Researcher: The surface this antibody Fv covers on chicken prolyl 3-hydroxylase 1 (P3H1) is a patch of loops and neighbouring strands, rich in histidines, prolines and hydrophobic side chains.

The target is: SHLVCRTAIDEKQEGRSDNSHEVHVDNCILNAEALVCVKEPPAYTFRDYSAILYLNGDFEGGAFYFTELDAKTQTAEVQPQCGRAVGFSSGSENPHGVKAVTKGQRCAIALWFTL

The starting binder is: VH: QVQLQQSGPRLVRPSQTLSLTCAISGDSVSSYKATWSWIRQSPSRGLEWLGRTHYRSKWYNDYAVSVKSRITVNPDTSRNQFTLQLNSVTPEDTALYYCARDLMYDYSSKPYYFDYWGQGTLVTVSS VL: QSALTQPASVSGSPGQSITISCTGTSSDVGSFKYVNWYQQHPDKAPKVLLYEVSNRPSGVSSRFSGSKSGNTASLTISGLQAEDQADYHCSSYTSSQTWVFGGGTKLTVL

Co-folded model of the target and the binder:
């Protein structure tokens, strides 16, 4: 498990209108140009399932979202809420990211499981 | 806080094996998110990544194609260090050798950058 | 015979902007956003300036910016200062799960 907190960036910080977590896959290294995700070390190939547990909801922005392998075409979005959990398989079927936190601080626990 | 301390001989004869050690403090060589690399630098070729060792439920090594037949990078968990062995050296292997840590992000399988470097060891390969 | 091509040297005067290029292939710079820039002063180890093309670590001046188009990444230094005189190296992750570096660029501030 891993506690992750992200705070809002101000307008003077470089590029922080961008996502808090760029689109990625948890158990392979995504090559969005070639539409392939390479499941080989040093990637965390042993991760089979992922979960995010939100610890708070008193922030703006920071939406969790899924994409296609292109890392651009959004397929789903999850609204953060204190106590909400998001579970998904860690593989190439679930590229995902977190949009910029525009106000406040987002805190969550990330969990990974190996079967 | 993380420090990488290099040691090893500075002069090696052609055809011999170059051996260097990188001792780690402030982190573990078996850290699941780290990779431990050797990188060398020469005026003619600039920086060259040579290879790495890393623990991902077991030990893995990856090596640059240019040295793959001659290189071994070994972890030593009991001493919290890792070593470079480069066999059959020639004068073209004369360089400043660095060890370095490259992290992966905790939350994603994304490479990061080399955030900590050893002090460098200038190794001369000469008769 | 570095894997990535950088100019050997570049120069500029204080206050000017300069750009250093880093050209690779479709198997490295062209495939991945994992393109980094390092600054190296004499007798020191390299120190990261930019990662993932354009991100600045904490403590790196906003005068350093980066971009990528096709197989070429670029480092731009605006408002050039004397302390910017150093060697600059690019690196890229590859489709073979390795790192490659450019040959380095010596920046001289006139």
């Amino acid at each position: 498990s891993h506690l992750v907190c992200r705070t809002a960036i101000d307008e003077k910080q470089e590029g922080r209108s961008d996502n808090s977590h760029e689109v990625h896959v948890d158990n392979c290294i995504l090559n969005a140009e070639a539409l392939v995700c390479v499941k080989e070390p040093p990637a965390y190939t042993f991760r089979d399932y992922s979960a995010i547990l939100y610890l708070n909801g008193d922030f703006e922005g920071g939406a969790f979202y899924f994409t296609e392998l292109d890392a651009k075409t959004q397929t789903a979005e999850v609204q953060p809420q204190c106590g909400r959990a998001v579970g998904f398989s860690s593989g190439s079927e679930n590229p995902h990211g977190v949009k910029a936190v525009t106000k406040g601080q987002r805190c969550a626990i990330a969990l990974w499981f190996t079967l | 806080q993380v420090q990488l301390q290099q040691s090893g001989p500075r002069l090696v004869r052609p055809s011999q094996t170059l051996s260097l050690t990188c001792a780690i403090s402030g982190d573990s060589v078996s850290s699941y998110k780290a990779t431990w690399s050797w990188i060398r630098q020469s005026p003619s070729r600039g920086l060259e990544w040579l290879g790495r060792t890393h623990y991902r439920s077991k030990w893995y090594n990856d090596y640059a194609v240019s040295v793959k037949s001659r290189i071994t990078v070994n972890p030593d968990t009991s001493r919290n260090q890792f070593t470079l062995q480069l066999n059959s050296v020639t004068p073209e292997d004369t360089a400043l050798y660095y060890c370095a840590r490259d992290l992966m992000y905790d939350y994603s399988s994304k490479p990061y950058y080399f955030d900590y470097w050893g002090q460098g060891t200038l190794v001369t390969v000469s008769s | 015979q570095s894997a990535l091509t950088q100019p050997a040297s570049v120069s500029g005067s204080p206050g000017q902007s300069i750009t250093i290029s880093c050209t690779g292939t479709s198997s490295d710079v062209g495939s991945f956003k994992y393109v980094n820039w390092y600054q190296q002063h004499p007798d020191k180890a390299p120190k990261v300036l930019l990662y993932e093309v354009s991100n600045r670590p904490s403590g790196v001046s906003s005068r350093f910016s980066g971009s990528k188009s096709g197989n070429t990444a670029s480092l731009t230094i605006s408002g050039l200062q004397a302390e910017d005189q150093a060697d600059y190296h690019c690196s890229s992750y590859t489709s073979s799960q390795t790192w490659v570096f450019g040959g380095g660029t010596k920046l001289t501030v006139l």

How do its variants compare?

Modeller: Structures and outcomes alike are computed, with no lab measurement behind them. Each round is compared with the baseline, the best design so far. Binder residues carry VH or VL, and unprefixed residues are the target's. Numbering is sequential along each chain.

Researcher: The first round pairs VL G30K with VL S31N. Both original residues graze E33, and the serine also brushes N31. What happens?

Modeller: Predicted affinity decreases sharply, and no reliable binding pose emerges. The loop may need glycine's flexibility or a small side chain, but the mutations cannot be separated.

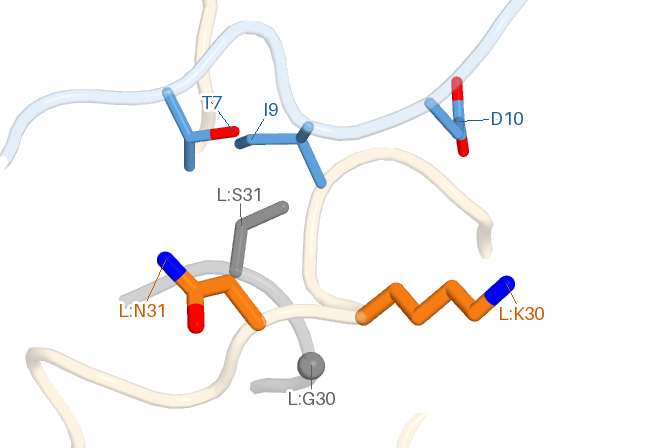
VL G30K and VL S31N near T7, I9 and D10, with the old binder overlaid on the new pose, old side chains gray, new ones orange and target residues blue. Dashes in these pictures mark polar contacts in a single prediction; the discussion ignores those that don't recur across predictions.

Researcher: What about VL K33Y with VL Q97I? The lysine forms a salt bridge with E22, and the glutamine rests against V38.

Modeller: The pair is predicted to weaken binding greatly, leaving the binder's placement uncertain. Losing the charge pair could matter, as could losing the polar amide.

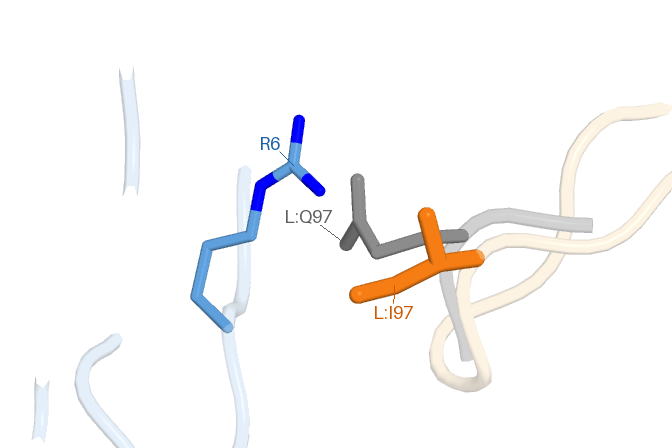
VL Q97I near R6, with the old binder overlaid on the new pose.

Researcher: Suppose that glutamine changes through VL Q97N instead, alongside VL F32Y, where phenylalanine contacts N31.

Modeller: That is predicted to strengthen binding, and both mutations enter the baseline. VL Y32 keeps the N31 contact, VL N97 hydrogen-bonds to the P41 backbone, and VH T35 now meets P42. The shorter amide may suit that backbone, though either mutation could contribute.

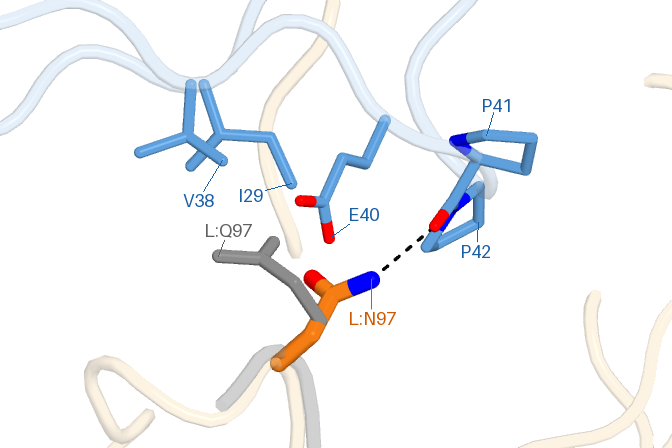
VL Q97N among V38, E40, P41 and P42.

Researcher: VH K110 only skims E22 and H24. How does VH K110Q fare?

Modeller: It is predicted to be strongly deleterious, with no dependable pose. Such light contacts do not explain this, although a positive charge near E22 may help orient the loop.

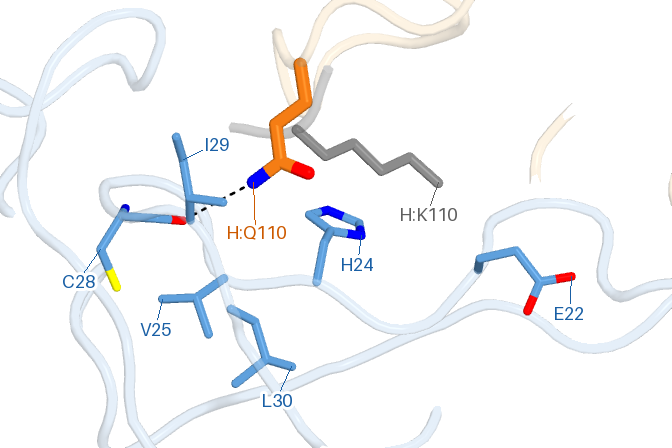
VH K110Q near E22, H24 and V25.

Researcher: And VL Y32D, replacing the ring that lies against N31?

Modeller: Predicted affinity falls steeply, and the complex cannot be modelled with confidence. A short, charged aspartate probably cannot replace the broad packing surface of a ring.

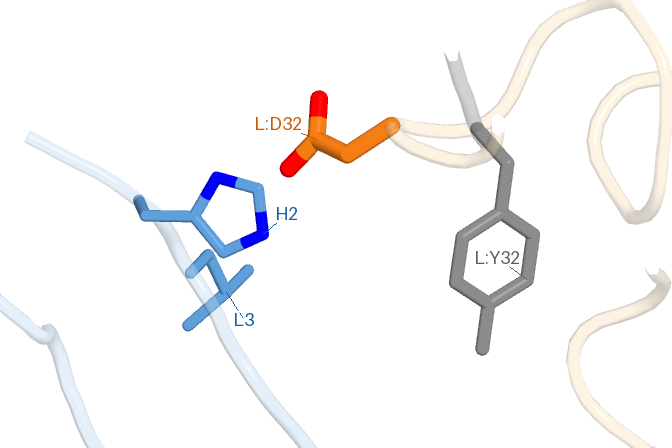
VL Y32D near H2 and L3, with the old binder overlaid on the new pose.

Researcher: Take VH M104W with VH Y107F. The methionine touches P42 and Y44. The tyrosine hydrogen-bonds to H21 and sits against H24 and W112.

Modeller: Predicted affinity increases, so both carry forward. VH W104 contacts I29, P42 and A43, while VH F107 lies against H2, Y44 and W112. I29 gains contact with VL Y32 but loses VH P111 and VL Y93. Tryptophan may bridge the hydrophobic side chains better, and shedding a hydroxyl may let the other ring settle differently. Neither effect is isolated.

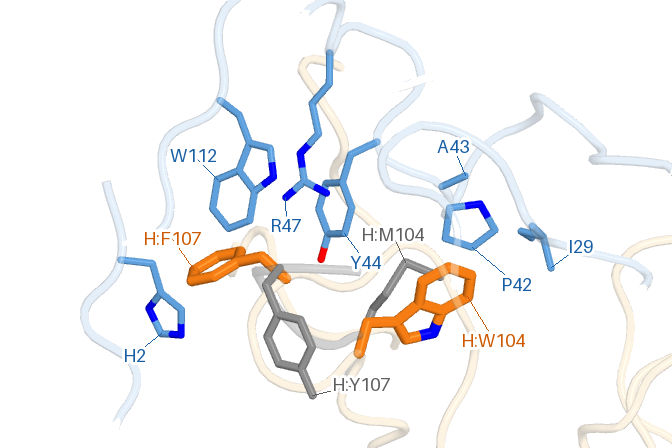
VH M104W and VH Y107F with H2, I29, P42, Y44 and W112.

Researcher: VH F107V removes that ring from H2, Y44 and W112, and VH S108A replaces a serine grazing H24 and Y44. What is their effect?

Modeller: Together they are predicted to weaken binding. VH V107 keeps W112 but loses H2 and Y44, and VH A108 contacts H24. Valine may be too small to span the patch.

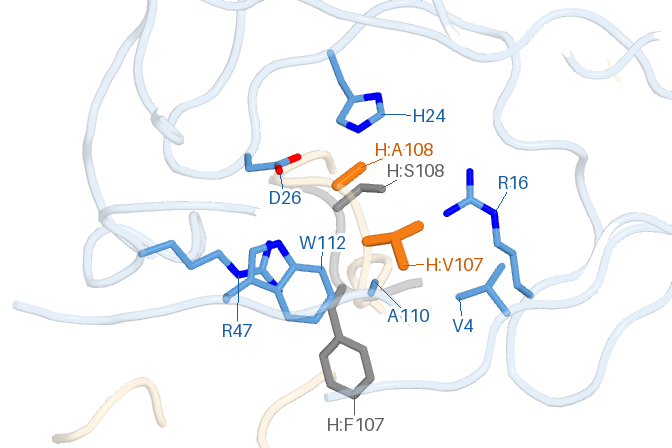
VH F107V and VH S108A near V4, H24, R47 and W112.

Researcher: How about VH S109F with VL Y93F? The serine hydrogen-bonds to the backbones of D26 and Y44, while the tyrosine lightly touches I29 and P42.

Modeller: A large decrease in predicted affinity follows, without a trustworthy pose. The serine is the likelier cause, since phenylalanine adds bulk and cannot make its side-chain hydrogen bonds.

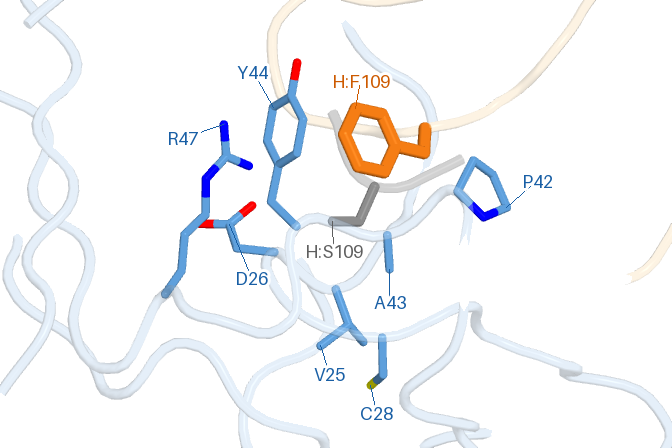
VH S109F among D26, C28, A43 and Y44.

Researcher: VH F107Y returns a hydroxyl to the ring beside W112, and VH K110A trims the lysine near E22 and H24. What follows?

Modeller: This combination is predicted to be highly deleterious, and its pose is unresolved. With the VH K110Q result, that suggests the lysine matters.

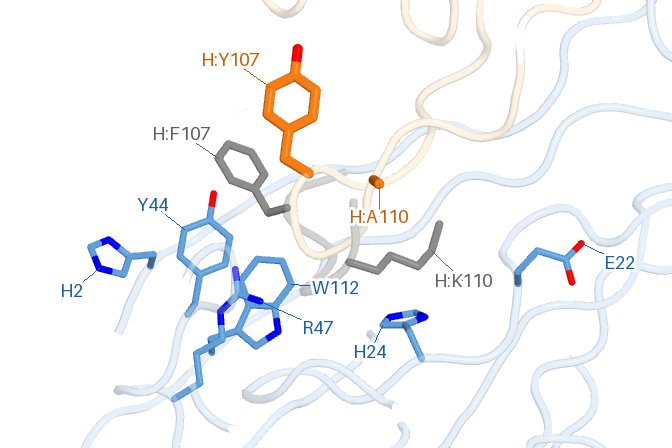
VH F107Y and VH K110A with H2, E22, H24 and W112.

Researcher: What if VH F107Y comes with VH Y60H, changing a tyrosine that rests on P41?

Modeller: Predicted binding is again much weaker, with no convincing placement. Histidine may cover the proline less well. Tyrosine at VH 107 is accommodated in earlier baselines, but could be costly alongside VH W104.

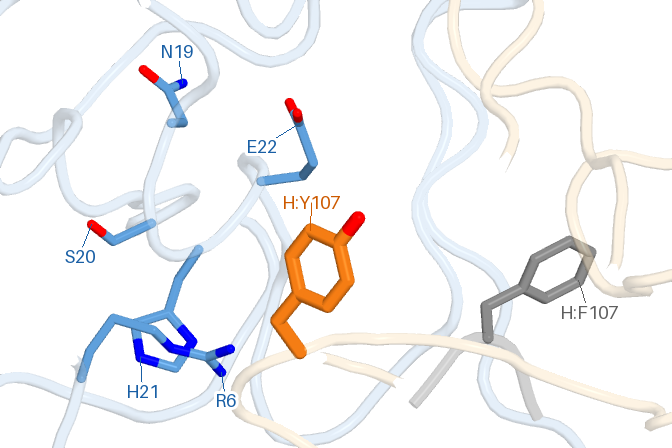
VH F107Y near S20, H21 and E22, with the old binder overlaid on the new pose.

Researcher: Consider VH H54Y with VH S108G. The histidine contacts P41 and P42, and the serine skims H24 and Y44.

Modeller: These are predicted to be beneficial and join the baseline. VH Y54 covers the same prolines, and VH G108 makes only glancing contacts. VH Y105 gains a hydrogen bond to H21 and packing against H21 and H24, while VH D106 loses packing against H2. A larger ring may suit the prolines, or glycine may let the loop relax.

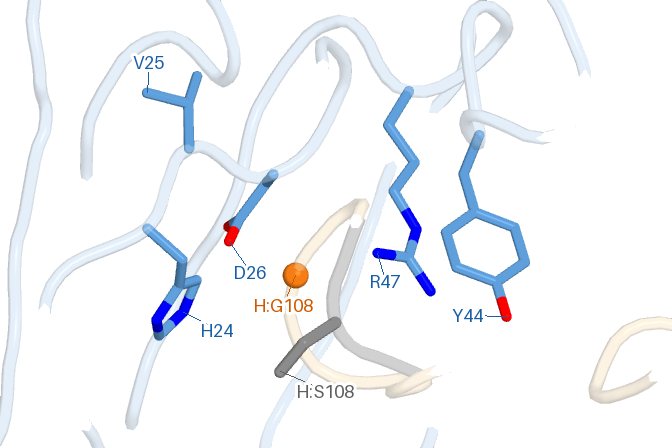
VH S108G near H24, V25, D26, Y44 and R47.

Researcher: What do VH W104I and VL Y32W do? The existing tryptophan spans I29 and P42, and the tyrosine lies along I29, L30 and N31.

Modeller: They decrease predicted affinity. VH I104 touches P42 and Y44 but loses I29, and VL W32 loses L30. Both may fit this strand less closely.

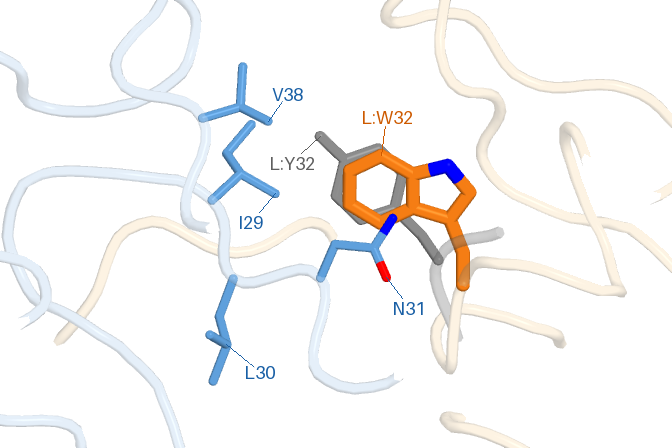
VL Y32W beside I29, L30, N31 and V38.

Researcher: And VH R56W with VH D106E? The arginine hydrogen-bonds to the P42 backbone, and the aspartate to H2.

Modeller: Binding is predicted to weaken severely, and no pose is reliable. Tryptophan may not reproduce arginine's reach, and glutamate's extra length may misplace the carboxylate.

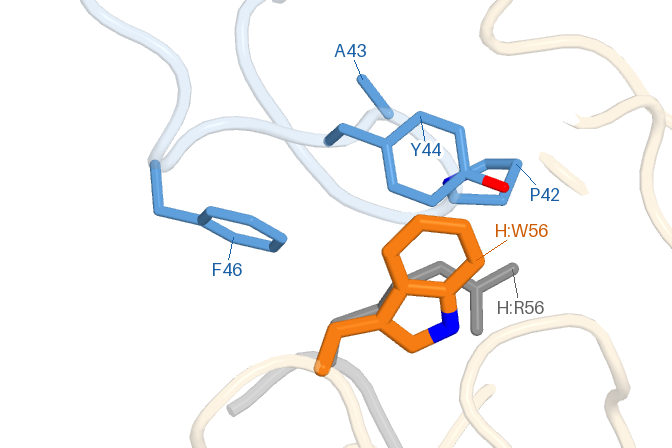
VH R56W near P42, A43, Y44 and F46.

Researcher: VH K33 brushes Y44, and VL Y34 sits against I29. How does VH K33V with VL Y34W compare?

Modeller: The pair is predicted to be deleterious, though both positions keep those contacts. Elsewhere, VH S109 loses N27 and VL Y32 loses L30, while VL K33 gains a salt bridge to E22. These mixed shifts offer no clear explanation.

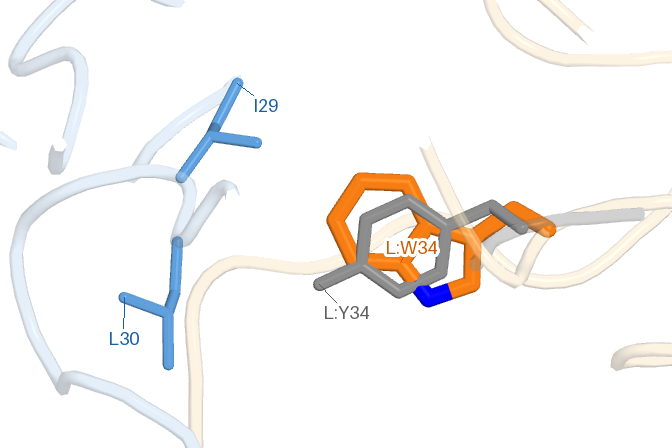
VL Y34W beside I29 and L30.

Researcher: What about VL N97W, replacing the asparagine bonded to the P41 backbone?

Modeller: Predicted affinity decreases greatly. The tryptophan contacts I29 and V38 and hydrogen-bonds to E40, but the P41 bond disappears, as does the bond from VH Y105 to H21. Its bulk probably shifts the wider interface, outweighing the added contacts.

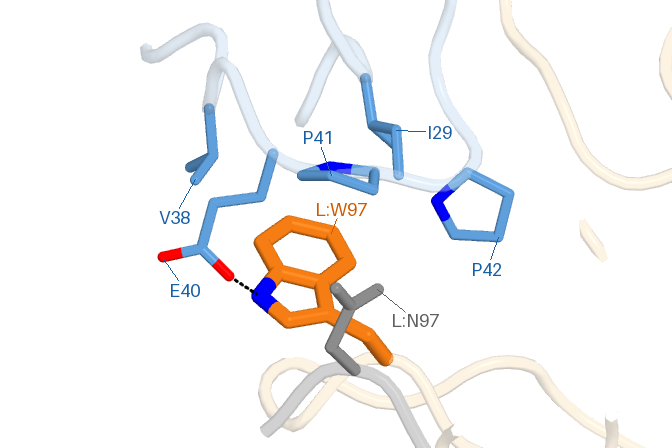
VL N97W among I29, V38, E40 and P41.

Researcher: Which design ranks highest overall?

Modeller: The one carrying VH H54Y, VH M104W, VH Y107F, VH S108G, VL F32Y and VL Q97N. Its interface is modelled confidently, and its predicted binding is far stronger than the starting design's.

Its sequence is: VH: QVQLQQSGPRLVRPSQTLSLTCAISGDSVSSYKATWSWIRQSPSRGLEWLGRTYYRSKWYNDYAVSVKSRITVNPDTSRNQFTLQLNSVTPEDTALYYCARDLWYDFGSKPYYFDYWGQGTLVTVSS VL: QSALTQPASVSGSPGQSITISCTGTSSDVGSYKYVNWYQQHPDKAPKVLLYEVSNRPSGVSSRFSGSKSGNTASLTISGLQAEDQADYHCSSYTSSNTWVFGGGTKLTVL

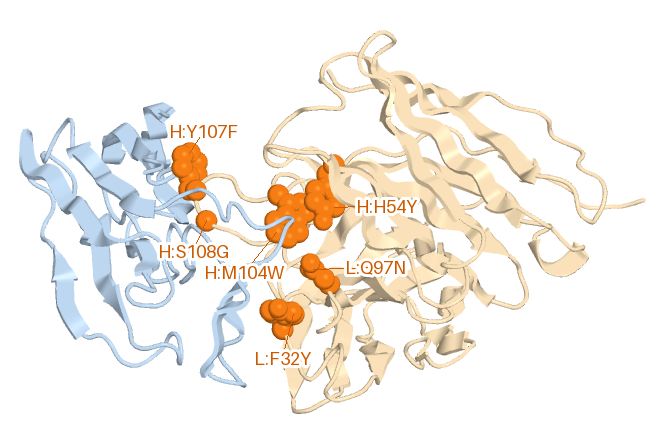
The whole final complex, with the target pale blue, the binder pale orange and side chains that differ from the start as orange spheres.

Researcher: So what does this target want from a binder?

Modeller: The predictions favor aromatic rings over its nonpolar surfaces. VH Y54 and VH Y60 cover the proline loop, VH W104 bridges I29 and P42, and VH F107 meets H2, V4, A110 and W112. VL Y32 and VL Y34 cover the strand around I29.

They also favor well-placed polar groups. VH S109, VH R56 and VL N97 bond to the target's backbone, while VH Y105 and VH D106 engage H21 and H2, respectively. Glycine appears to suit VH 108, and lysine is preferred at VH 110 despite its modest contacts.

The clearest things to avoid, each seen as a single mutation, are glutamine at VH 110, aspartate at VL 32 and tryptophan at VL 97. Less directly, the paired mutations argue against shrinking VH 107 or adding bulk at VH 109.